Designing an antibody Fv against dephospho-CoA kinase

The target is dephospho-CoA kinase from Streptomyces avermitilis: MLKVGLTGGIGAGKSEVSRLLVEHGAVLIDADRIAREVVAPGTPGLAAVVEAFGTDVLAPDGSLDRPKLGSIVFADPDKLAVLNAIVHPLVGARSRELETAAAADAVVIHDVPLLAENGLAPLYDLVVVVDASPETQLDRLVRLRGMTEQDARARMAAQATREKRLAIADIVMDNDVPLEELERRVGDVWADLVHRAHQPGESQE

The starting Fv, with each chain numbered sequentially (H: marks heavy-chain residues, L: light-chain residues, and target residues have no prefix): VH: EVKLHQSGAELVNPGASVKISCKAPGYSLKHQIMEWVKQRPGHGLEWIGEIFLASGDTNYNEKFKDKATFTADTSSNTAYMQLSSLTSDDSAVYYCAKGRRFYWGQGTTVTVSS VL: DIELTQSPSSMYASLGERVTITCKASQDIEFFLNWFQQKPGKSPKTLIYHLVNLADGVPSRFSGSGSGQDYSLIISSLEFEDMGIYYCLQTYNTPLTFGGGTKLELK

A model of the two together, with the target as the first chain:
Amino acid sequence: MLKVGLTGGIGAGKSEVSRLLVEHGAVLIDADRIAREVVAPGTPGLAAVVEAFGTDVLAPDGSLDRPKLGSIVFADPDKLAVLNAIVHPLVGARSRELETAAAADAVVIHDVPLLAENGLAPLYDLVVVVDASPETQLDRLVRLRGMTEQDARARMAAQATREKRLAIADIVMDNDVPLEELERRVGDVWADLVHRAHQPGESQE
Amino acid sequence: EVKLHQSGAELVNPGASVKISCKAPGYSLKHQIMEWVKQRPGHGLEWIGEIFLASGDTNYNEKFKDKATFTADTSSNTAYMQLSSLTSDDSAVYYCAKGRRFYWGQGTTVTVSS
Amino acid sequence: DIELTQSPSSMYASLGERVTITCKASQDIEFFLNWFQQKPGKSPKTLIYHLVNLADGVPSRFSGSGSGQDYSLIISSLEFEDMGIYYCLQTYNTPLTFGGGTKLELK
Repeated sequence: MLKVGLTGGIGAGKSEVSRLLVEHGAVLIDADRIAREVVAPGTPGLAAVVEAFGTDVLAPDGSLDRPKLGSIVFADPDKLAVLNAIVHPLVGARSRELETAAAADAVVIHDVPLLAENGLAPLYDLVVVVDASPETQLDRLVRLRGMTEQDARARMAAQATREKRLAIADIVMDNDVPLEELERRVGDVWADLVHRAHQPGESQE
Repeated sequence: EVKLHQSGAELVNPGASVKISCKAPGYSLKHQIMEWVKQRPGHGLEWIGEIFLASGDTNYNEKFKDKATFTADTSSNTAYMQLSSLTSDDSAVYYCAKGRRFYWGQGTTVTVSS
Repeated sequence: DIELTQSPSSMYASLGERVTITCKASQDIEFFLNWFQQKPGKSPKTLIYHLVNLADGVPSRFSGSGSGQDYSLIISSLEFEDMGIYYCLQTYNTPLTFGGGTKLELK
């Protein structure tokens, strides 16, 4: 099993690369998706959240009203700690299940938006950084996501610098390119990841 | 087994140029970072610079920016370093290495004749 | 530029001895420290990357530790094949910089 950390700056296209890798056969561990899964209707996680916060945090269809719960914990660190004490162990357990169920030669992708910022590179066998120029990031945030230029620049400035992200990269996915070229490049990277997953290590002699 | 293969030893005249190749059989260099390092006896290891093979972007150590030029040919899966205006101080072993983890090539000895 | 100062520059040690080689950085470099071993006539070999991670094929007697500016390579029980020169490297910022090396010899 090859444990891969996938990251990139806002607007670099990490979600596109992640999707393409999954289409090739990667096992995706997406912490945000898992967090939603573990508190879905009918789960022990949702039951625990309701026990701690009451039924007022439910939407009419029985699902968790995430915006409402978010507003409750935003202003109250003690309530945030209660929520995290419920959710974090469930996310961890689910992530371990997915890794344990993976084949011995699987490529397991951890989608980690704040990998550089939180110093997490040592946890992974290999780090893939999705990279785009600051100009491309800004253009995508403004044109495709509808941000003001001021907001886009603020979001970019709040993240680790491009240099710091590239410092942890084993593979750099350059996404200053059209989708068709990105598809080809992801295919090349996938072949490399599969090759590494079938080898216990690289020869240095 | 060596994953990176560098071109063979060079004996060159002062003022000449030399081009060292670094090839990665078995998988693509296209999305990798290639590092270049100089080693002289008594001088340890010196980082020359790096090339991001996907974009062609380069970072040179200021000490070497007028000495070394990095290029690559992705169709042949080969990175190159050209050293120009050679002097006796350029006599050294030169290494390529893959990525910031430094998976080293075998080295290329360059000897500049007096 | 970030300077790395290795200590000692050379040392003698006996088989089975615990060996510690230090690398001091001129600033905080977080986990961006690698360790290499070089034997005479050979290219360097990566031992440790990202502070604590053993490269594939490296014996478990090697370990790395440290934080901030102070880093160490530890060999828990010295073996004959461990003789050579050891280098640290910071990858926090360009230019990337190596320590001056530590020559390890059998006593």

However plausible they look, all structures and binding effects described here are computed predictions, not measurements.

Round 1. Problem: What happens when the starting design receives H:Tyr27Leu, H:Ala54Val, L:Phe31Ile and L:Asn93Asp? Solution: The set is computed to be strongly unfavorable. Originally, H:Tyr27 rests on Asp192 and L:Phe31 covers Gly119, Ala121, Pro122 and Ile168, while the other positions only graze the target. Losing the aromatic rings may cost packing, but the variant cannot be placed reliably, and no single replacement can be blamed.

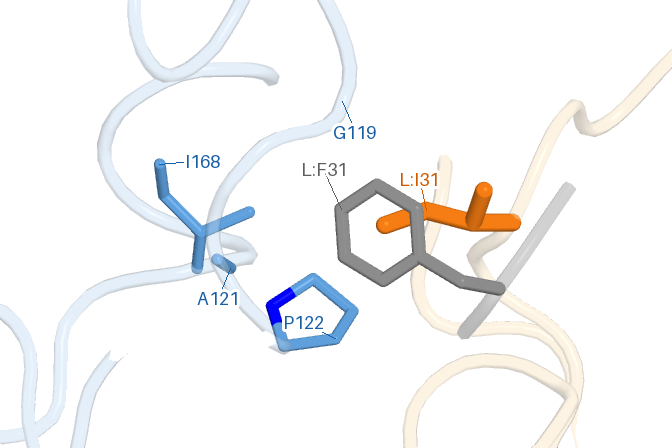
L:Phe31Ile beside Gly119, Ala121, Pro122 and Ile168, with the old side chain gray, the new one orange and target residues blue. Here and below, any dashes link polar atoms that lie close in one sampled model; the discussion ignores those that don't recur across predictions.

Round 2. Problem: How do H:Ile33Gly, H:Phe52Tyr and L:Asn93Gly affect the starting design? Solution: Together they are computed to be very unfavorable, leaving the binding geometry uncertain. H:Ile33 and H:Phe52 both lie against Val172, and the latter also meets Leu166. Removing one side chain and adding a hydroxyl to the other could disturb this hydrophobic patch.

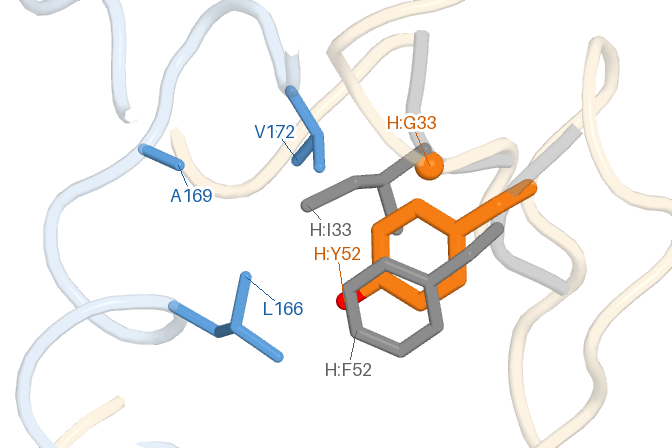
H:Phe52Tyr and H:Ile33Gly near Leu166, Ala169 and Val172, with the variant overlaid on the earlier design's pose.

Round 3. Problem: What comes of H:Ala54Val, L:Phe32Trp and L:Asn53Asp? Solution: A large unfavorable shift from the start is computed. L:Phe32 sits against Ala167 and Ile168, where tryptophan may be too bulky. L:Asn53 hydrogen-bonds to the Pro122 backbone, a donor role aspartate cannot fill. Without a dependable model of the complex, both explanations are tentative.

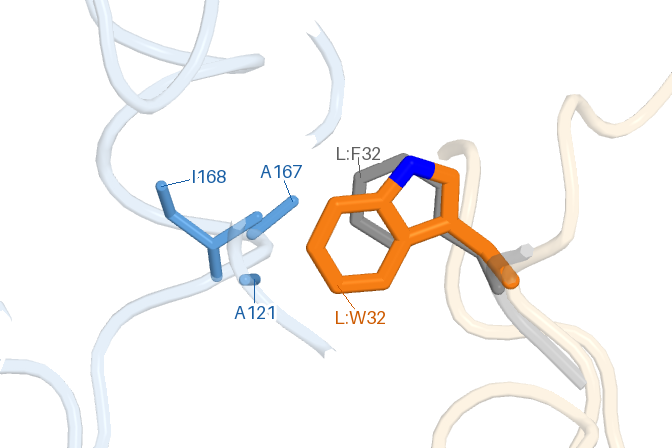
L:Phe32Trp near Ala121, Ala167 and Ile168, with the variant superimposed on the earlier design's pose.

Round 4. Problem: How does the start respond to H:Ile33Leu, H:Tyr103Arg, L:Phe31Met and L:Asp56Glu? Solution: This combination is computed to be highly unfavorable. It alters packing by H:Ile33 on Val172, H:Tyr103 on Glu202 and Gln204, and L:Phe31 around Pro122. It also lengthens L:Asp56, which hydrogen-bonds to the Gly201 backbone. No trustworthy arrangement emerges to show which change matters.

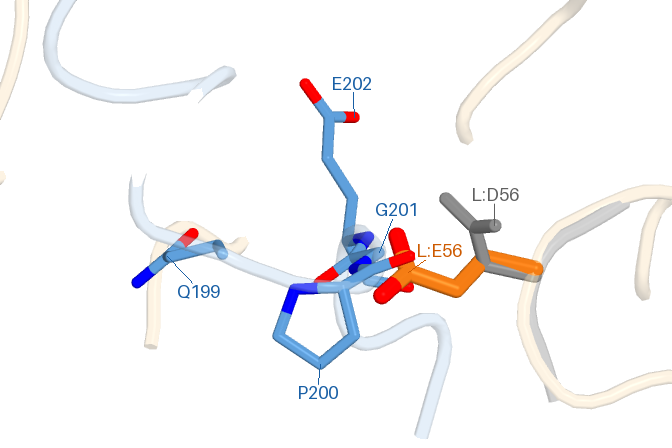
L:Asp56Glu near Gln199, Pro200, Gly201 and Glu202, with the variant laid over the earlier design's pose.

Round 5. Problem: What follows from H:Ser55Asp, H:Tyr103Asn, L:Phe31Tyr and L:Ala55Ser? Solution: Relative to the start, the result is computed to be strongly unfavorable, with no convincing binding mode. H:Ser55 lies at the edge of Asp174, so an added negative charge might be repelled. The group also removes the H:Tyr103 ring and adds a hydroxyl to the L:Phe31 contact, so the cause is unresolved.

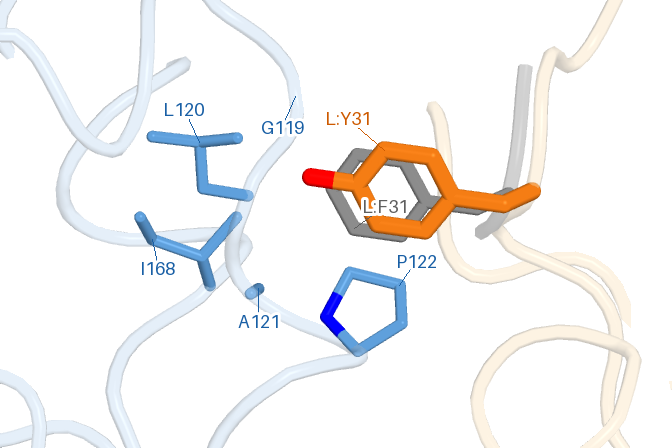
L:Phe31Tyr beside Gly119, Leu120, Ala121, Pro122 and Ile168.

Round 6. Problem: What is the effect of H:Leu53Ile, H:Arg101Lys and L:Thr94Tyr? Solution: They are computed to be very unfavorable against the start. H:Leu53 has no lasting target contact, but H:Arg101 pairs with Asp170 and hydrogen-bonds to the Asp125 backbone, and L:Thr94 hydrogen-bonds to Glu163. Either polar attachment might suffer, although the new contacts cannot be modelled with confidence.

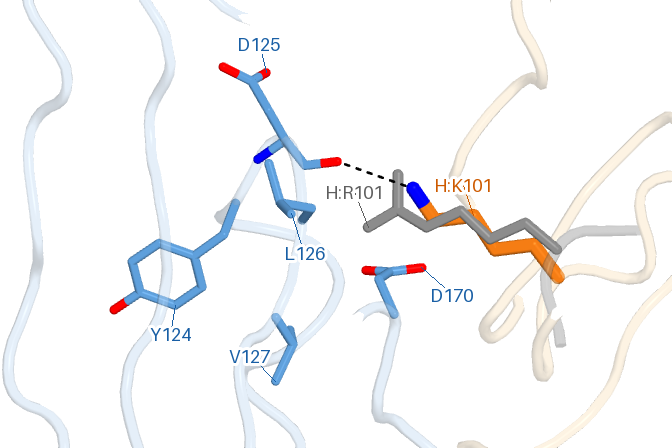
H:Arg101Lys near Tyr124, Asp125, Leu126, Val127 and Asp170.

Round 7. Problem: What does L:Thr94Leu do alone? Solution: It is computed to be strongly unfavorable, so the starting design remains the running best. Leucine is larger and lacks the hydroxyl that threonine can offer Glu163. The variant's position on the target is uncertain, but a small polar residue seems better suited here.

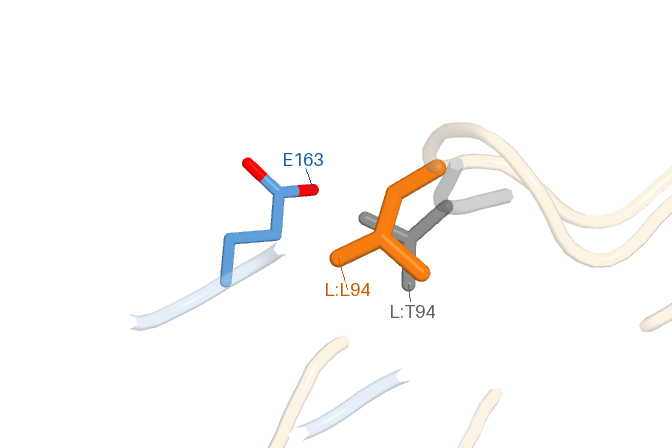
L:Thr94Leu beside Glu163.

Round 8. Problem: What does H:Ser55Lys do alone? Solution: This replacement is computed to be favorable and enters the running best. Serine only brushed Asp174, whereas lysine forms salt bridges with Asp131, Asp174 and Asp176. Reaching this acidic cluster apparently outweighs having the positive Arg162 nearby. Elsewhere, H:Lys30 switches from Asp188 to Glu181, and H:Ile33 gains packing with Ala169.

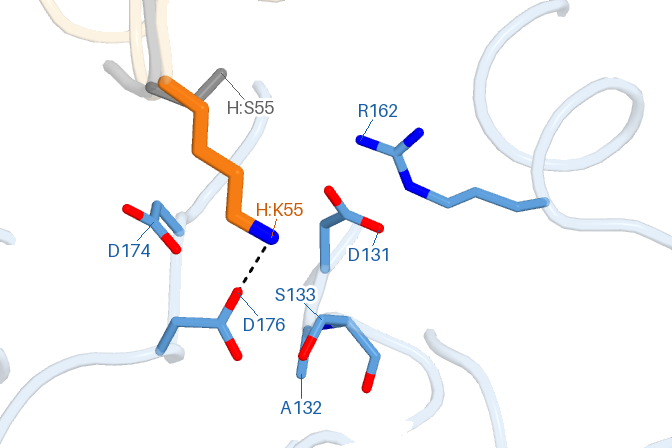
H:Ser55Lys among Asp131, Ala132, Ser133, Arg162, Asp174 and Asp176.

Round 9. Problem: How does the running best respond to H:Arg101Lys by itself? Solution: The change is computed to be unfavorable and is dropped. Lysine keeps both the Asp170 salt bridge and the Asp125 backbone hydrogen bond. However, packing is lost between H:Ile33 and Ala169, H:Phe52 and Val172, and L:His50 and Pro122, suggesting an indirect cost to the fit of this design.

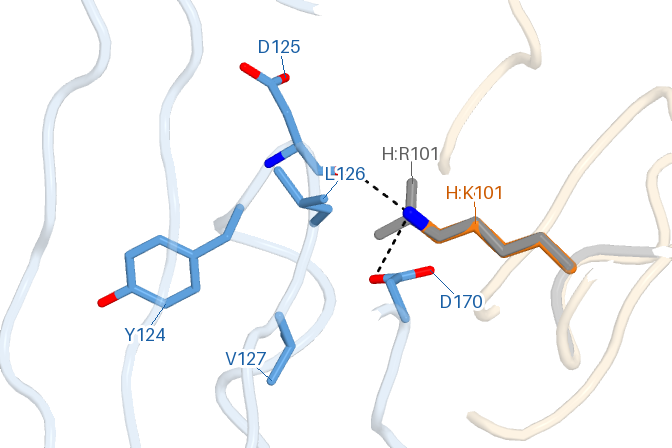
H:Arg101Lys with Tyr124, Asp125, Leu126, Val127 and Asp170.

Round 10. Problem: What does L:Thr94Leu do with H:Lys55 present? Solution: The computed effect is very unfavorable, and threonine stays. In this background, both threonine and leucine only skim Glu163. H:Lys55 loses its salt bridge to Asp131, but the contacts do not explain so large a penalty.

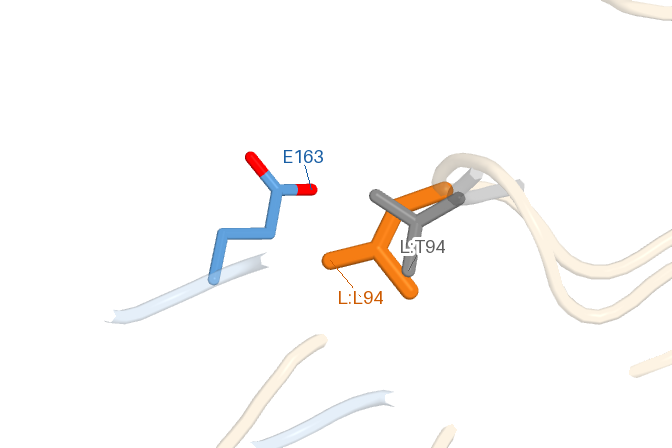
L:Thr94Leu next to Glu163.

Round 11. Problem: How do H:Ser28Asn, H:Arg101Lys and L:Val52Leu fare? Solution: The trio is computed to be highly unfavorable and leaves the running best unchanged. Neither H:Ser28 nor L:Val52 consistently touches the target, while H:Arg101 engages Asp125 and Asp170. The drop exceeds that for H:Arg101Lys alone, hinting that the other replacements contribute, but the complex is too uncertain to show how.

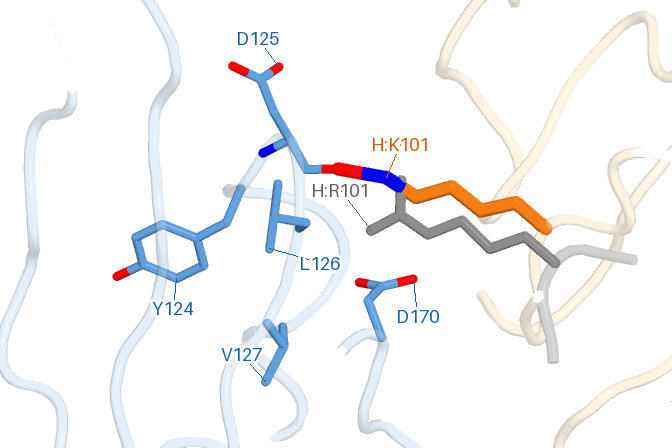
H:Arg101Lys alongside Tyr124, Asp125, Leu126, Val127 and Asp170.

Round 12. Problem: What results from H:Tyr27His, H:Lys98Arg and H:Tyr103Ser? Solution: The group is computed to be roughly neutral and is not adopted. H:His27 trades tyrosine's packing on Asp192 for packing and a hydrogen bond with His195. H:Arg98 avoids lysine's close approach to the like-charged Arg196, and H:103 has no stable contact before or after. H:Ile33 loses Ala169, so gains and losses may cancel.

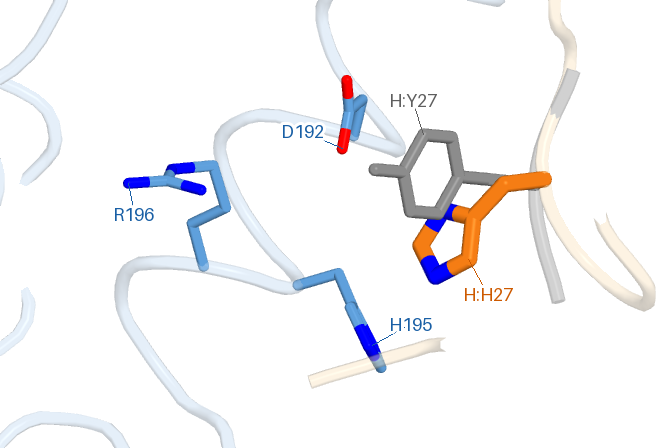
H:Tyr27His near Asp192, His195 and Arg196.

Round 13. Problem: What happens with H:Ala54Ser, L:Asn53Gly and L:Ala55Lys? Solution: These are computed to be favorable, and all join the running best. H:Ser54 turns a glancing contact with Arg185 into a backbone hydrogen bond. L:Gly53 gives up the bond to Pro122, and L:55 stays clear of the target. H:Lys30 returns from Glu181 to Asp188, escaping the like-charged Arg185. H:Arg101 adds a bond to the Tyr124 backbone and L:Phe32 meets Lys164, while H:Lys55 loses Asp131. The benefit may come from this wider resettling.

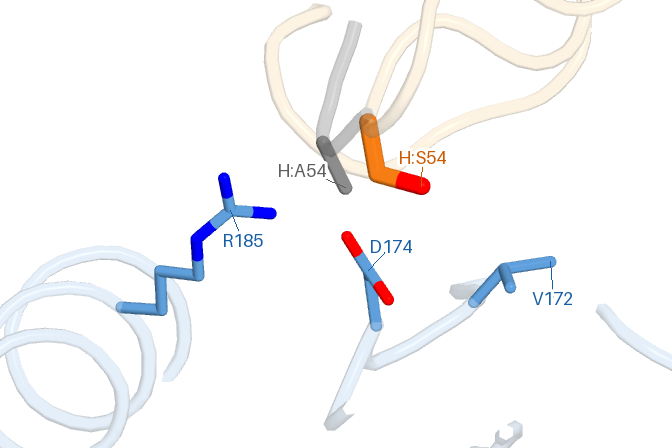
H:Ala54Ser beside Val172, Asp174 and Arg185.

Round 14. Problem: What do H:Phe52Leu, H:Gly99Lys, H:Arg101Lys and L:Tyr92Gln do together? Solution: The set is computed to be favorable and becomes part of the running best. H:Leu52 keeps Val172 but releases Leu166, H:Lys99 newly lies against Ala167, and L:Gln92 preserves the Lys164 contact. H:Lys101 retains only the Asp125 backbone bond, giving up Tyr124 and Asp170. Meanwhile, the unchanged H:Arg100 gains a bond to the Ala121 backbone and packing on Val127 and Ile168. This reorganized CDR-H3 may offset those losses and others, including the H:Ser54 bond to Arg185, though no replacement can be credited individually.

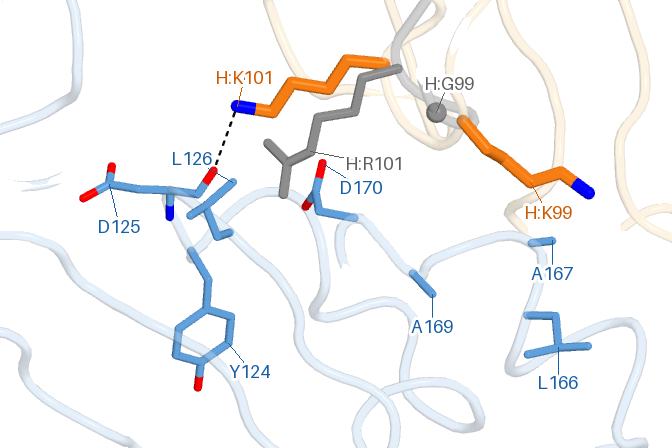
H:Arg101Lys and H:Gly99Lys near Tyr124, Asp125, Leu126, Leu166, Ala167, Ala169 and Asp170.

Round 15. Problem: How do L:Phe31Met, L:Asp56Leu and L:Asn93Leu fare? Solution: An unfavorable change is computed, and none is kept. L:Met31 holds Gly119 but loses phenylalanine's contact with Asn118. L:Leu56 settles against Gly201, while L:93 still only grazes Glu163. L:His50 loses Gly119 and Ala121, so thinner coverage of that region may outweigh small packing gains elsewhere.

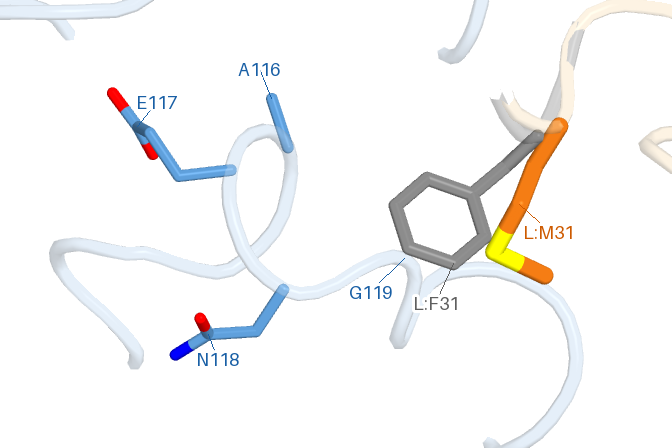
L:Phe31Met near Ala116, Glu117, Asn118 and Gly119.

The best design overall comes from round 14 and is computed to be far more favorable than the start, with a confidently predicted interface. It carries H:Phe52Leu, H:Ala54Ser, H:Ser55Lys, H:Gly99Lys, H:Arg101Lys, L:Asn53Gly, L:Ala55Lys and L:Tyr92Gln.

Its sequence is: VH: EVKLHQSGAELVNPGASVKISCKAPGYSLKHQIMEWVKQRPGHGLEWIGEILLSKGDTNYNEKFKDKATFTADTSSNTAYMQLSSLTSDDSAVYYCAKKRKFYWGQGTTVTVSS VL: DIELTQSPSSMYASLGERVTITCKASQDIEFFLNWFQQKPGKSPKTLIYHLVGLKDGVPSRFSGSGSGQDYSLIISSLEFEDMGIYYCLQTQNTPLTFGGGTKLELK

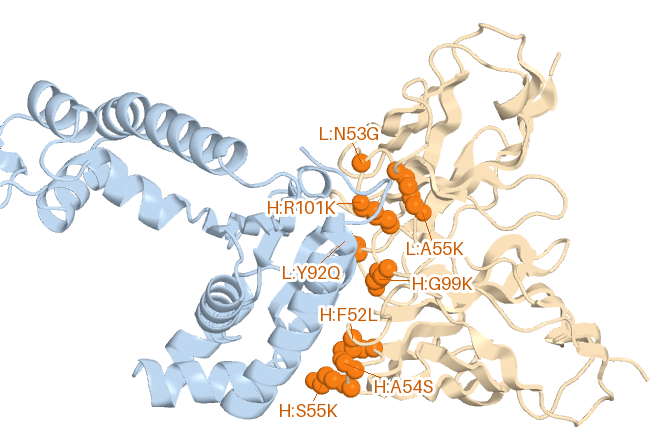
The whole final complex, with the target pale blue, the binder pale orange and side chains that differ from the start as orange spheres.

What does this target want from a binder? The predictions favor positive side chains facing its acidic patches: H:Lys55 at Asp174 and Asp176, H:Lys30 at Asp188, and H:Arg100 at Asp170. Of these, only H:Lys55 has a benefit shown by a single replacement. The opposite pairing places L:Glu30 at Lys164. Backbone hydrogen bonds add support, with H:His31 meeting Val172, H:Arg100 meeting Ala121 and Tyr124, and H:Lys101 meeting Asp125.

The models also favor hydrophobic residues at H:33 and H:52 against Val172, and aromatic rings at L:31, L:32 and L:50 along Asn118 to Pro122 and Lys164 to Ile168. Every variant replacing L:Phe31 fares worse, though always with other changes present.

At L:94, the predictions favor small, polar threonine facing Glu163 and argue against leucine. They also discourage H:Arg101Lys on its own, since it appears in an improved design only alongside other replacements and a rearranged CDR-H3.